Mutational analysis of a minibinder against a Bacillota SCP domain

The target was an SCP domain-containing protein from Bacillota.

Target sequence: MAELVNAERLAAGLQPLRLDPGLSRVARLKSRDFVTGGYFGHESPTYGSPFEMMKQFGFTYRMAGENIALGHRTPEQVHEAWMNSPGHRSNILNPDFDTIGVGYYEYGWTQMFIQSR

Starting binder sequence: MSRDDFKYRESDYFVDRDGNSREIEYYSDDPDGRFAYAILTIYTPDEDGNVTRRRYEFDEDDEDELEELINR

Predicted structure:
Amino acid sequence: MAELVNAERLAAGLQPLRLDPGLSRVARLKSRDFVTGGYFGHESPTYGSPFEMMKQFGFTYRMAGENIALGHRTPEQVHEAWMNSPGHRSNILNPDFDTIGVGYYEYGWTQMFIQSR
Amino acid sequence: MSRDDFKYRESDYFVDRDGNSREIEYYSDDPDGRFAYAILTIYTPDEDGNVTRRRYEFDEDDEDELEELINR
Repeated sequence: MAELVNAERLAAGLQPLRLDPGLSRVARLKSRDFVTGGYFGHESPTYGSPFEMMKQFGFTYRMAGENIALGHRTPEQVHEAWMNSPGHRSNILNPDFDTIGVGYYEYGWTQMFIQSR
Repeated sequence: MSRDDFKYRESDYFVDRDGNSREIEYYSDDPDGRFAYAILTIYTPDEDGNVTRRRYEFDEDDEDELEELINR
């Protein structure tokens, strides 16, 4: 998932995002949260907004983004869907982000993006 | 049309340096990201600390309008 994002960014003339293992653990936890919690959305009943969740897990940022999806079967399928969606594509190709975390849980897919510093 | 009738769910979220945020919910039966229906919500903090919500709904013919709004 992160490799596909960075291929898109390089093709668009952008710097690759740094894949952060800690942010990826948060992203997987988000996927698990909405799959097991029976909801789909950026606001978690447990962790709050994406802003609040990332802060709870020790991330600071100037800007942030989150892409989520449910039901897609492969990383390639979800990536194609995200690149065809205006808001998801905007996050993937945002030149101000420097860091990405990626997560998967039972057909729940999450990307988290930050501008750290 | 019921939003529960769609097979694929997608959503994105973005917050800028000033605290302005937006999210888009996409509803589709097509796995390639072509949405049948989408909801954009824009959250803007005012000078008093209150957050204003603006909500927009789009069908598959409105993709260009959706993209224009989020590029602001």

All structures and binding changes described here were computed predictions, not measurements.

1. Adopting S11K+F14L+V15L+Y26F was predicted to leave the target more weakly held, and the complex could no longer be modelled reliably. In the starting binder, Ser11 on the first strand had fitted against the target's Phe40, His42 and Ile68, hydrogen-bonding to His42. A long, charged lysine may not fit there. The binder's Phe14 had also lain on target Met63 and Phe97, Val15 on target Ala64, and Tyr26 on target Ser85, Pro86 and His88, so the cause could not be isolated.

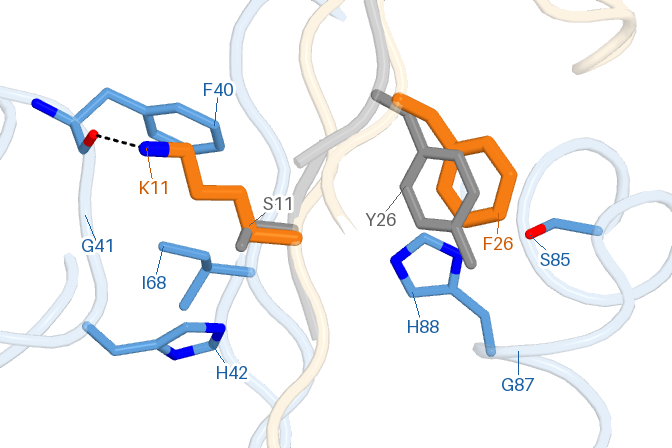
S11K and Y26F near target Phe40, His42, Ile68, Ser85 and His88, with old side chains gray, new ones orange and target residues blue. Dashes in these pictures mark polar contacts in a single prediction; the text counts only contacts that most of the models share.

2. With D12K+F14E+E23A+Y26I, predicted binding worsened, again without a dependable pose. The binder's Asp12 had hydrogen-bonded to the backbone of target His88, and lysine reversed its charge. Glutamate at 14 put a charge where a ring had met a nonpolar patch. Alanine shortened a second-strand side chain that had touched target His42, and isoleucine removed the tyrosine at 26. Any of these could have contributed.

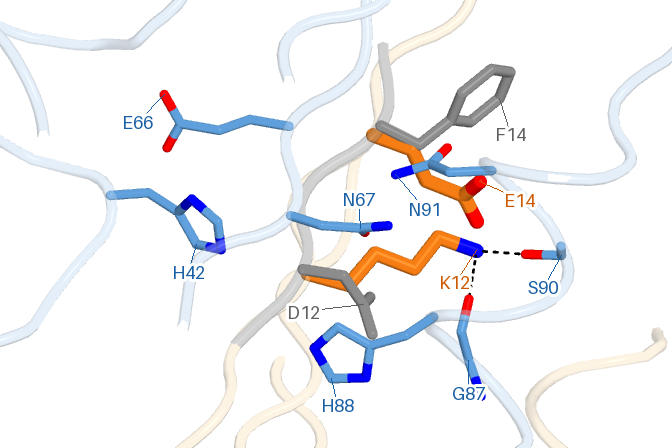
D12K and F14E near target His42, Glu66, Gly87, His88 and Asn91.

3. In the computed comparison, E10D+Y13L+R17L left binding about unchanged and was not retained. Binder Asp10 kept the hydrogen bond to target His72 but exchanged those to Ser85 and His88 for one to Trp82. Leu13 preserved the tyrosine's backbone bonds to target Glu66 and Asn91, while Leu17 lost a bond to target Gln115 but still lay against Arg62 and Met63. The surviving backbone pairing may explain this tolerance.

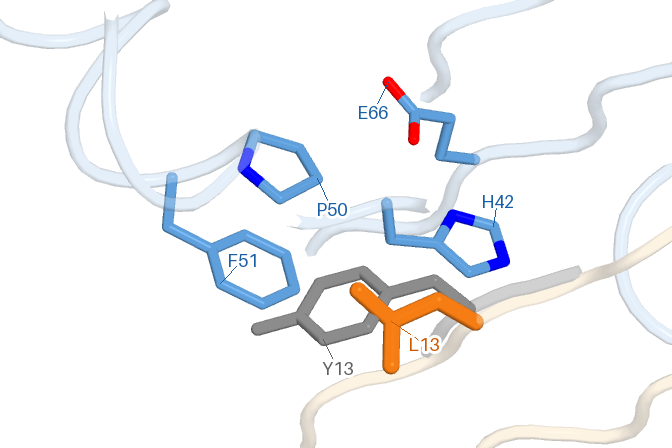
Y13L beside target His42, Pro50, Phe51 and Glu66.

4. Predicted affinity for K7D+R22Y was severely compromised, and no reliable complex emerged. The binder's loop residue Lys7 had only grazed target Leu70, and Arg22 on the second strand had only brushed target Gly87, Ser90 and Asn91. Such faint contacts did not explain the loss, although both mutations removed positive charge from an already acidic binder.

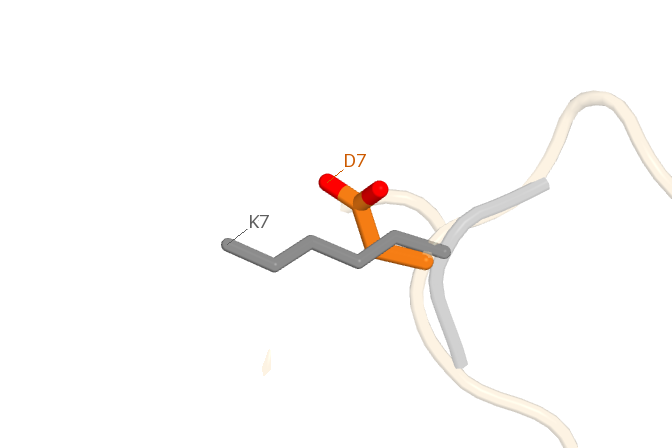
K7D, with no target residue close enough to be drawn.

5. With Y13S+Y37L+E63S in place, the target was expected to be held about as tightly, so the starting sequence remained the working design. Binder Ser13 gave up packing on target Pro50 and Glu66 but kept the backbone bonds, suggesting that the ring was dispensable. Position 37 had no lasting target contact. In the binder's helix, Ser63 largely withdrew from target Pro86, a loss perhaps offset by new hydrogen bonds from binder Arg22 and Asn71 to target Gly87 and Ser90, respectively.

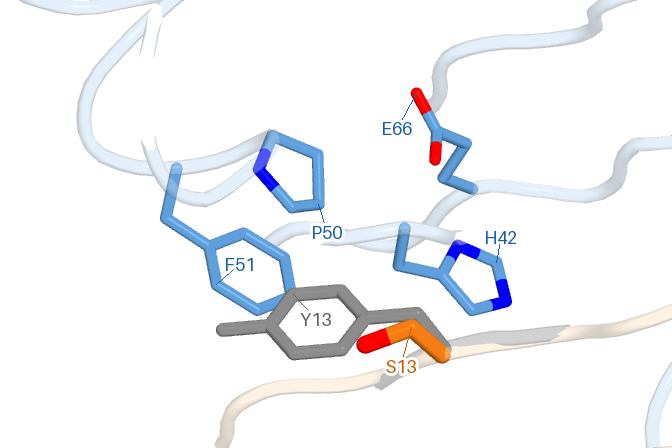
Y13S alongside target His42, Pro50, Phe51 and Glu66.

6. For R9H+E63R, predicted binding stayed about where it was, and the pair was set aside. Like the arginine before it, binder His9 rested on target Phe40 and paired with the backbone of Leu70. Binder Arg63 maintained contact with target Pro86 and added a hydrogen bond to the Asn84 backbone. Neither position appeared to need its original charge.

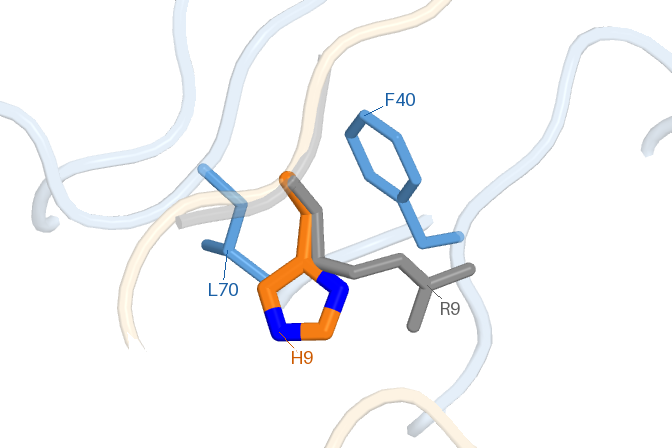
R9H next to target Phe40 and Leu70.

7. The calculations indicated that E10S+V15I+A36Q strengthened binding, and this variant became the working design. Binder Glu10 had hydrogen-bonded to target His72, Ser85 and His88, whereas the small Ser10 simply sat against Ala69. Shedding those bonds may have spared the cost of stripping water from a carboxylate. Ile15, a slightly larger strand-favoring residue, kept its pairing with target Ala64, and Gln36 made no stable contact. Binder Gly33 also gained a backbone bond to target Ser85. No single mutation could be credited.

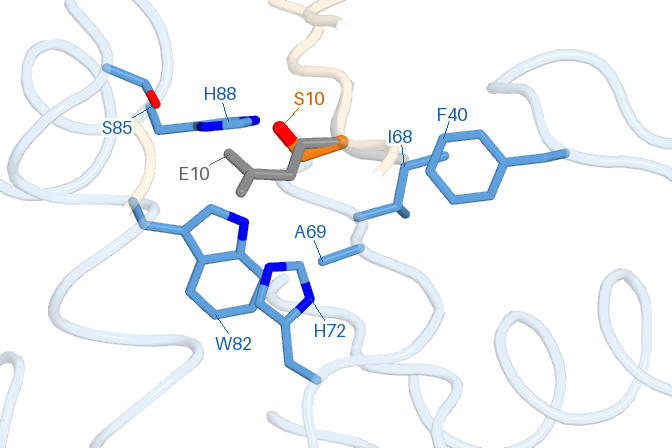
E10S among target Ala69, His72, Trp82, Ser85 and His88.

8. Modelled affinity fell with R22E+Y26Q+P31T+G33S. Binder Glu22 formed a salt bridge with target Arg89, and Thr31 preserved the loop's contact with target Gln77. However, Gln26 lost the tyrosine's packing on target His88 and its bond to the Gly87 backbone, while Ser33 lost the bond to target Ser85. Binder Ser11 and Asp12 also gave up backbone bonds to target His88 and His42, respectively. The salt bridge apparently could not offset this wider loosening.

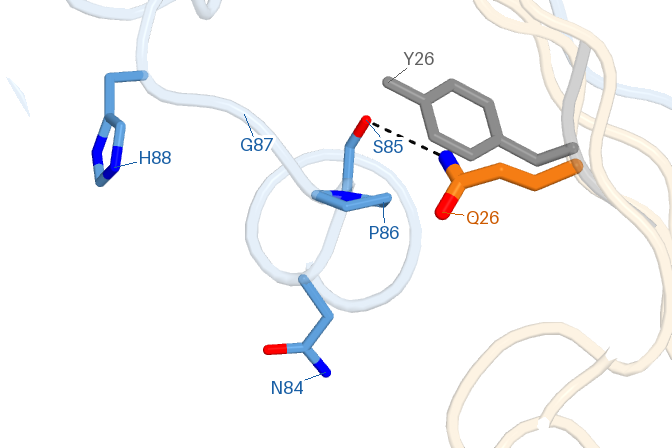
Y26Q beside target Ser85, Pro86, Gly87 and His88.

9. Adopting Y13S+R17Q was predicted to leave the target held about equally tightly, so the working design stood. Binder Ser13 again kept its backbone bonds. In the loop after the first strand, Gln17 removed a positive charge close to target Arg62 and hydrogen-bonded to that residue, but lost the backbone pairing with it. These effects may have cancelled.

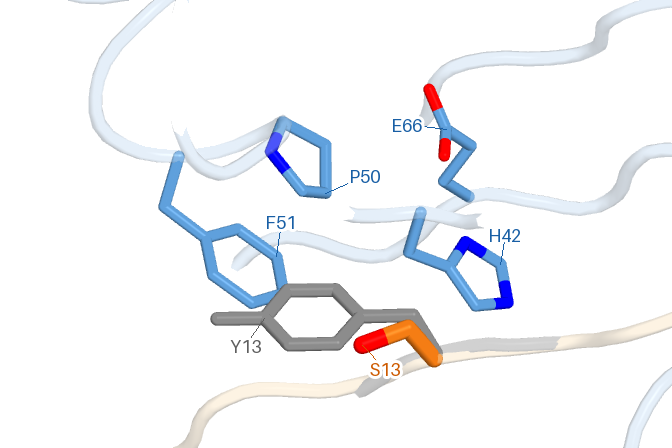
Y13S with target His42, Pro50, Phe51 and Glu66.

10. When D12N+I24Y+Y26I was introduced, computed binding weakened. Binder Asn12 retained most of the aspartate's interactions, and Tyr24 only skimmed the target. Ile26, lacking both ring and hydroxyl, lost the packing on target Pro86 and His88 and the bond to Gly87. The binder's helical Leu66 also came away from target Pro86. Position 26 was therefore the most plausible cause, though not an isolated one.

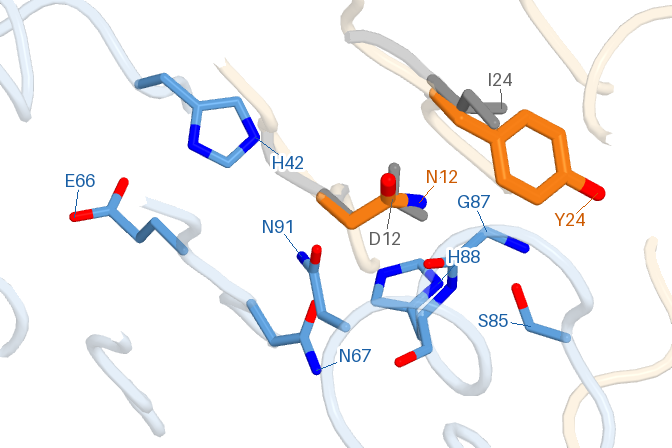
D12N and I24Y near target His42, Ser85, Gly87, His88 and Asn91.

11. Modelling of Y13Q+D16L+R17Y+E23Q predicted much weaker binding. Yet binder Gln13 kept its backbone bonds, Leu16 gained packing on target Met63, and Gln23 still touched target His42. Tyr17 remained paired with target Arg62, although it left Met63. These modest changes did not account for so large a decline.

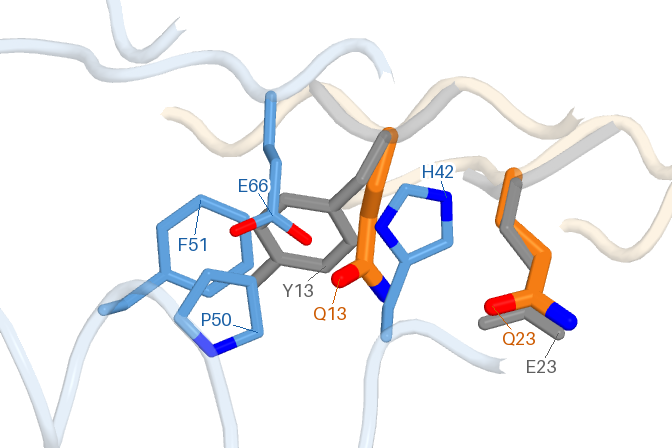
Y13Q and E23Q near target His42, Pro50, Phe51 and Glu66.

12. Predicted affinity improved with K7P+E23I+T41Y+I70V, and the mutations were all carried forward. Binder Ile23 replaced a charged contact on target His42 with a nonpolar one suited to a strand. In the helix, the shorter Val70 reached target Gly87 as well as Pro86. Pro7 only grazed the target, and Tyr41 had no persistent contact. Binder Arg22 gained hydrogen bonds to target Gly87 and Asn91, while the bond from binder Gly33 disappeared. A closer fit around target Gly87 was one possible explanation.

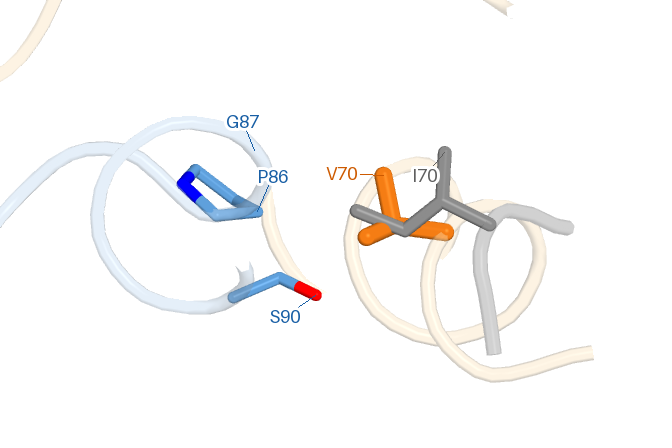
I70V beside target Pro86, Gly87 and Ser90.

13. With Y13L+Y26F+D32A+L66Y adopted, the target was expected to be held far more weakly. Binder Leu13 kept its backbone bonds, and Ala32 and Tyr66 reproduced their predecessors' contacts. Phe26, however, lost the bond to target Gly87 and scarcely reached Ser85 and His88. Binder Arg22 lost its hydrogen bonds, and Ile15 its packing on target Ala64. Since phenylalanine differs from tyrosine only by a hydroxyl, that group may have anchored the ring, though the other mutations could have contributed.

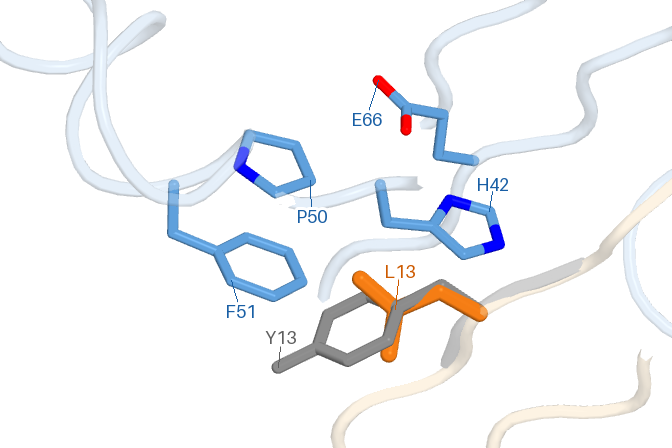
Y13L near target His42, Pro50, Phe51 and Glu66.

14. For M1R+Y13S, predicted binding improved, giving a new working design. The binder's first residue made no lasting contact before or after. Ser13 shed packing on target Pro50 and Glu66 while retaining the His42 contact and its backbone bonds. Because Y13S had appeared in neutral variants in trials 5 and 9, the gain may have depended on Arg1 or on the mutations accumulated since. The contacts did not explain it.

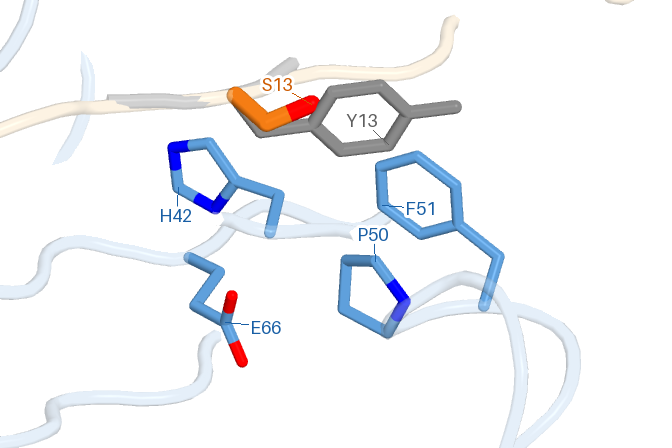
Y13S against target His42, Pro50, Phe51 and Glu66.

15. The computed effect of E63T+D64E was weaker binding. In the binder's helix, Thr63 retained little of the glutamate's contact with target Pro86, and position 64 remained off the interface. Serine had lost the same contact in a neutral variant, so the packing alone was an insufficient explanation. Threonine's branched side chain may have suited the helix poorly.

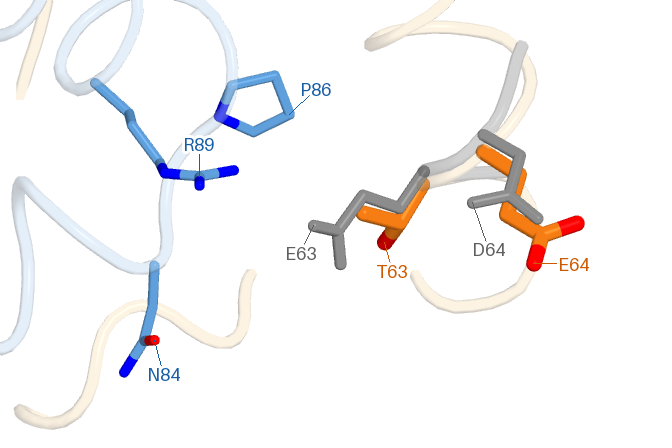
E63T and D64E near target Asn84, Pro86 and Arg89.

16. Predicted affinity for R3P+F6Y+E63T dropped sharply. Binder positions 3 and 6, in the N-terminal loop, had no sustained target contact, and this time Thr63 did pack on target Pro86. The contacts thus offered no explanation, although E63T was shared with the preceding decline.

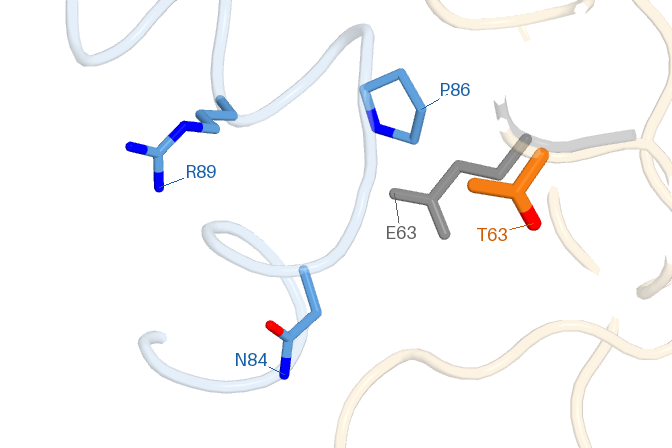
E63T beside target Asn84, Pro86 and Arg89.

The best design was that of trial 14, carrying M1R+K7P+E10S+Y13S+V15I+E23I+A36Q+T41Y+I70V. It was predicted to bind far better than the starting design, with a confidently modelled interface.

Final binder sequence: RSRDDFPYRSSDSFIDRDGNSRIIEYYSDDPDGRFQYAILYIYTPDEDGNVTRRRYEFDEDDEDELEELVNR

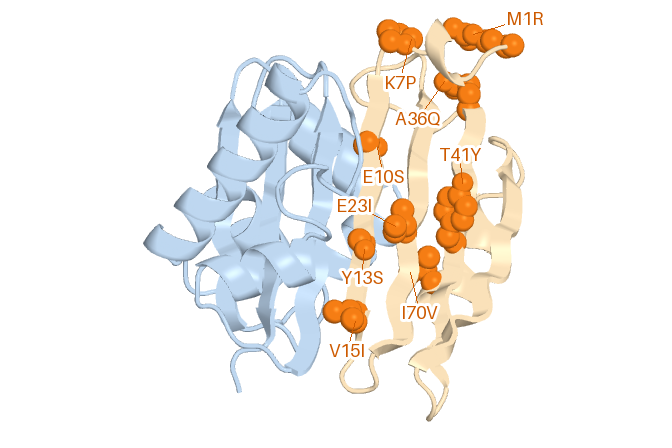
The final complex, with the target pale blue, the binder pale orange and side chains differing from the start shown as orange spheres.

Overall, the predictions favored a binder strand whose positions 9, 11, 13 and 15 paired through the backbone with target Leu70, Ile68, Glu66 and Ala64. The best design had small serines at 10, 11 and 13, aspartate at 12 bonding to target His88, phenylalanine at 14 on target Met63 and Phe97, and isoleucine at 15 and 23 against target Phe51 and His42, respectively. Binder positions 9, 13 and 17 tolerated varied side chains.

The predictions also favored a close fit around the target stretch from Ser85 to Asn91. Binder Tyr26 supplied a ring and a hydroxyl there, Arg22 supplied hydrogen bonds, and the helix covered target Pro86 with Glu63, Leu66, Glu67 and Val70, with Glu67 also forming a salt bridge to target Arg89. Every variant replacing binder Tyr26 or Arg22 was predicted to bind more weakly, as were those with lysine at 11 or 12, leucine or glutamate at 14, or threonine at 63. These were the substitutions to avoid, with the reservation that each had been tested only alongside other mutations.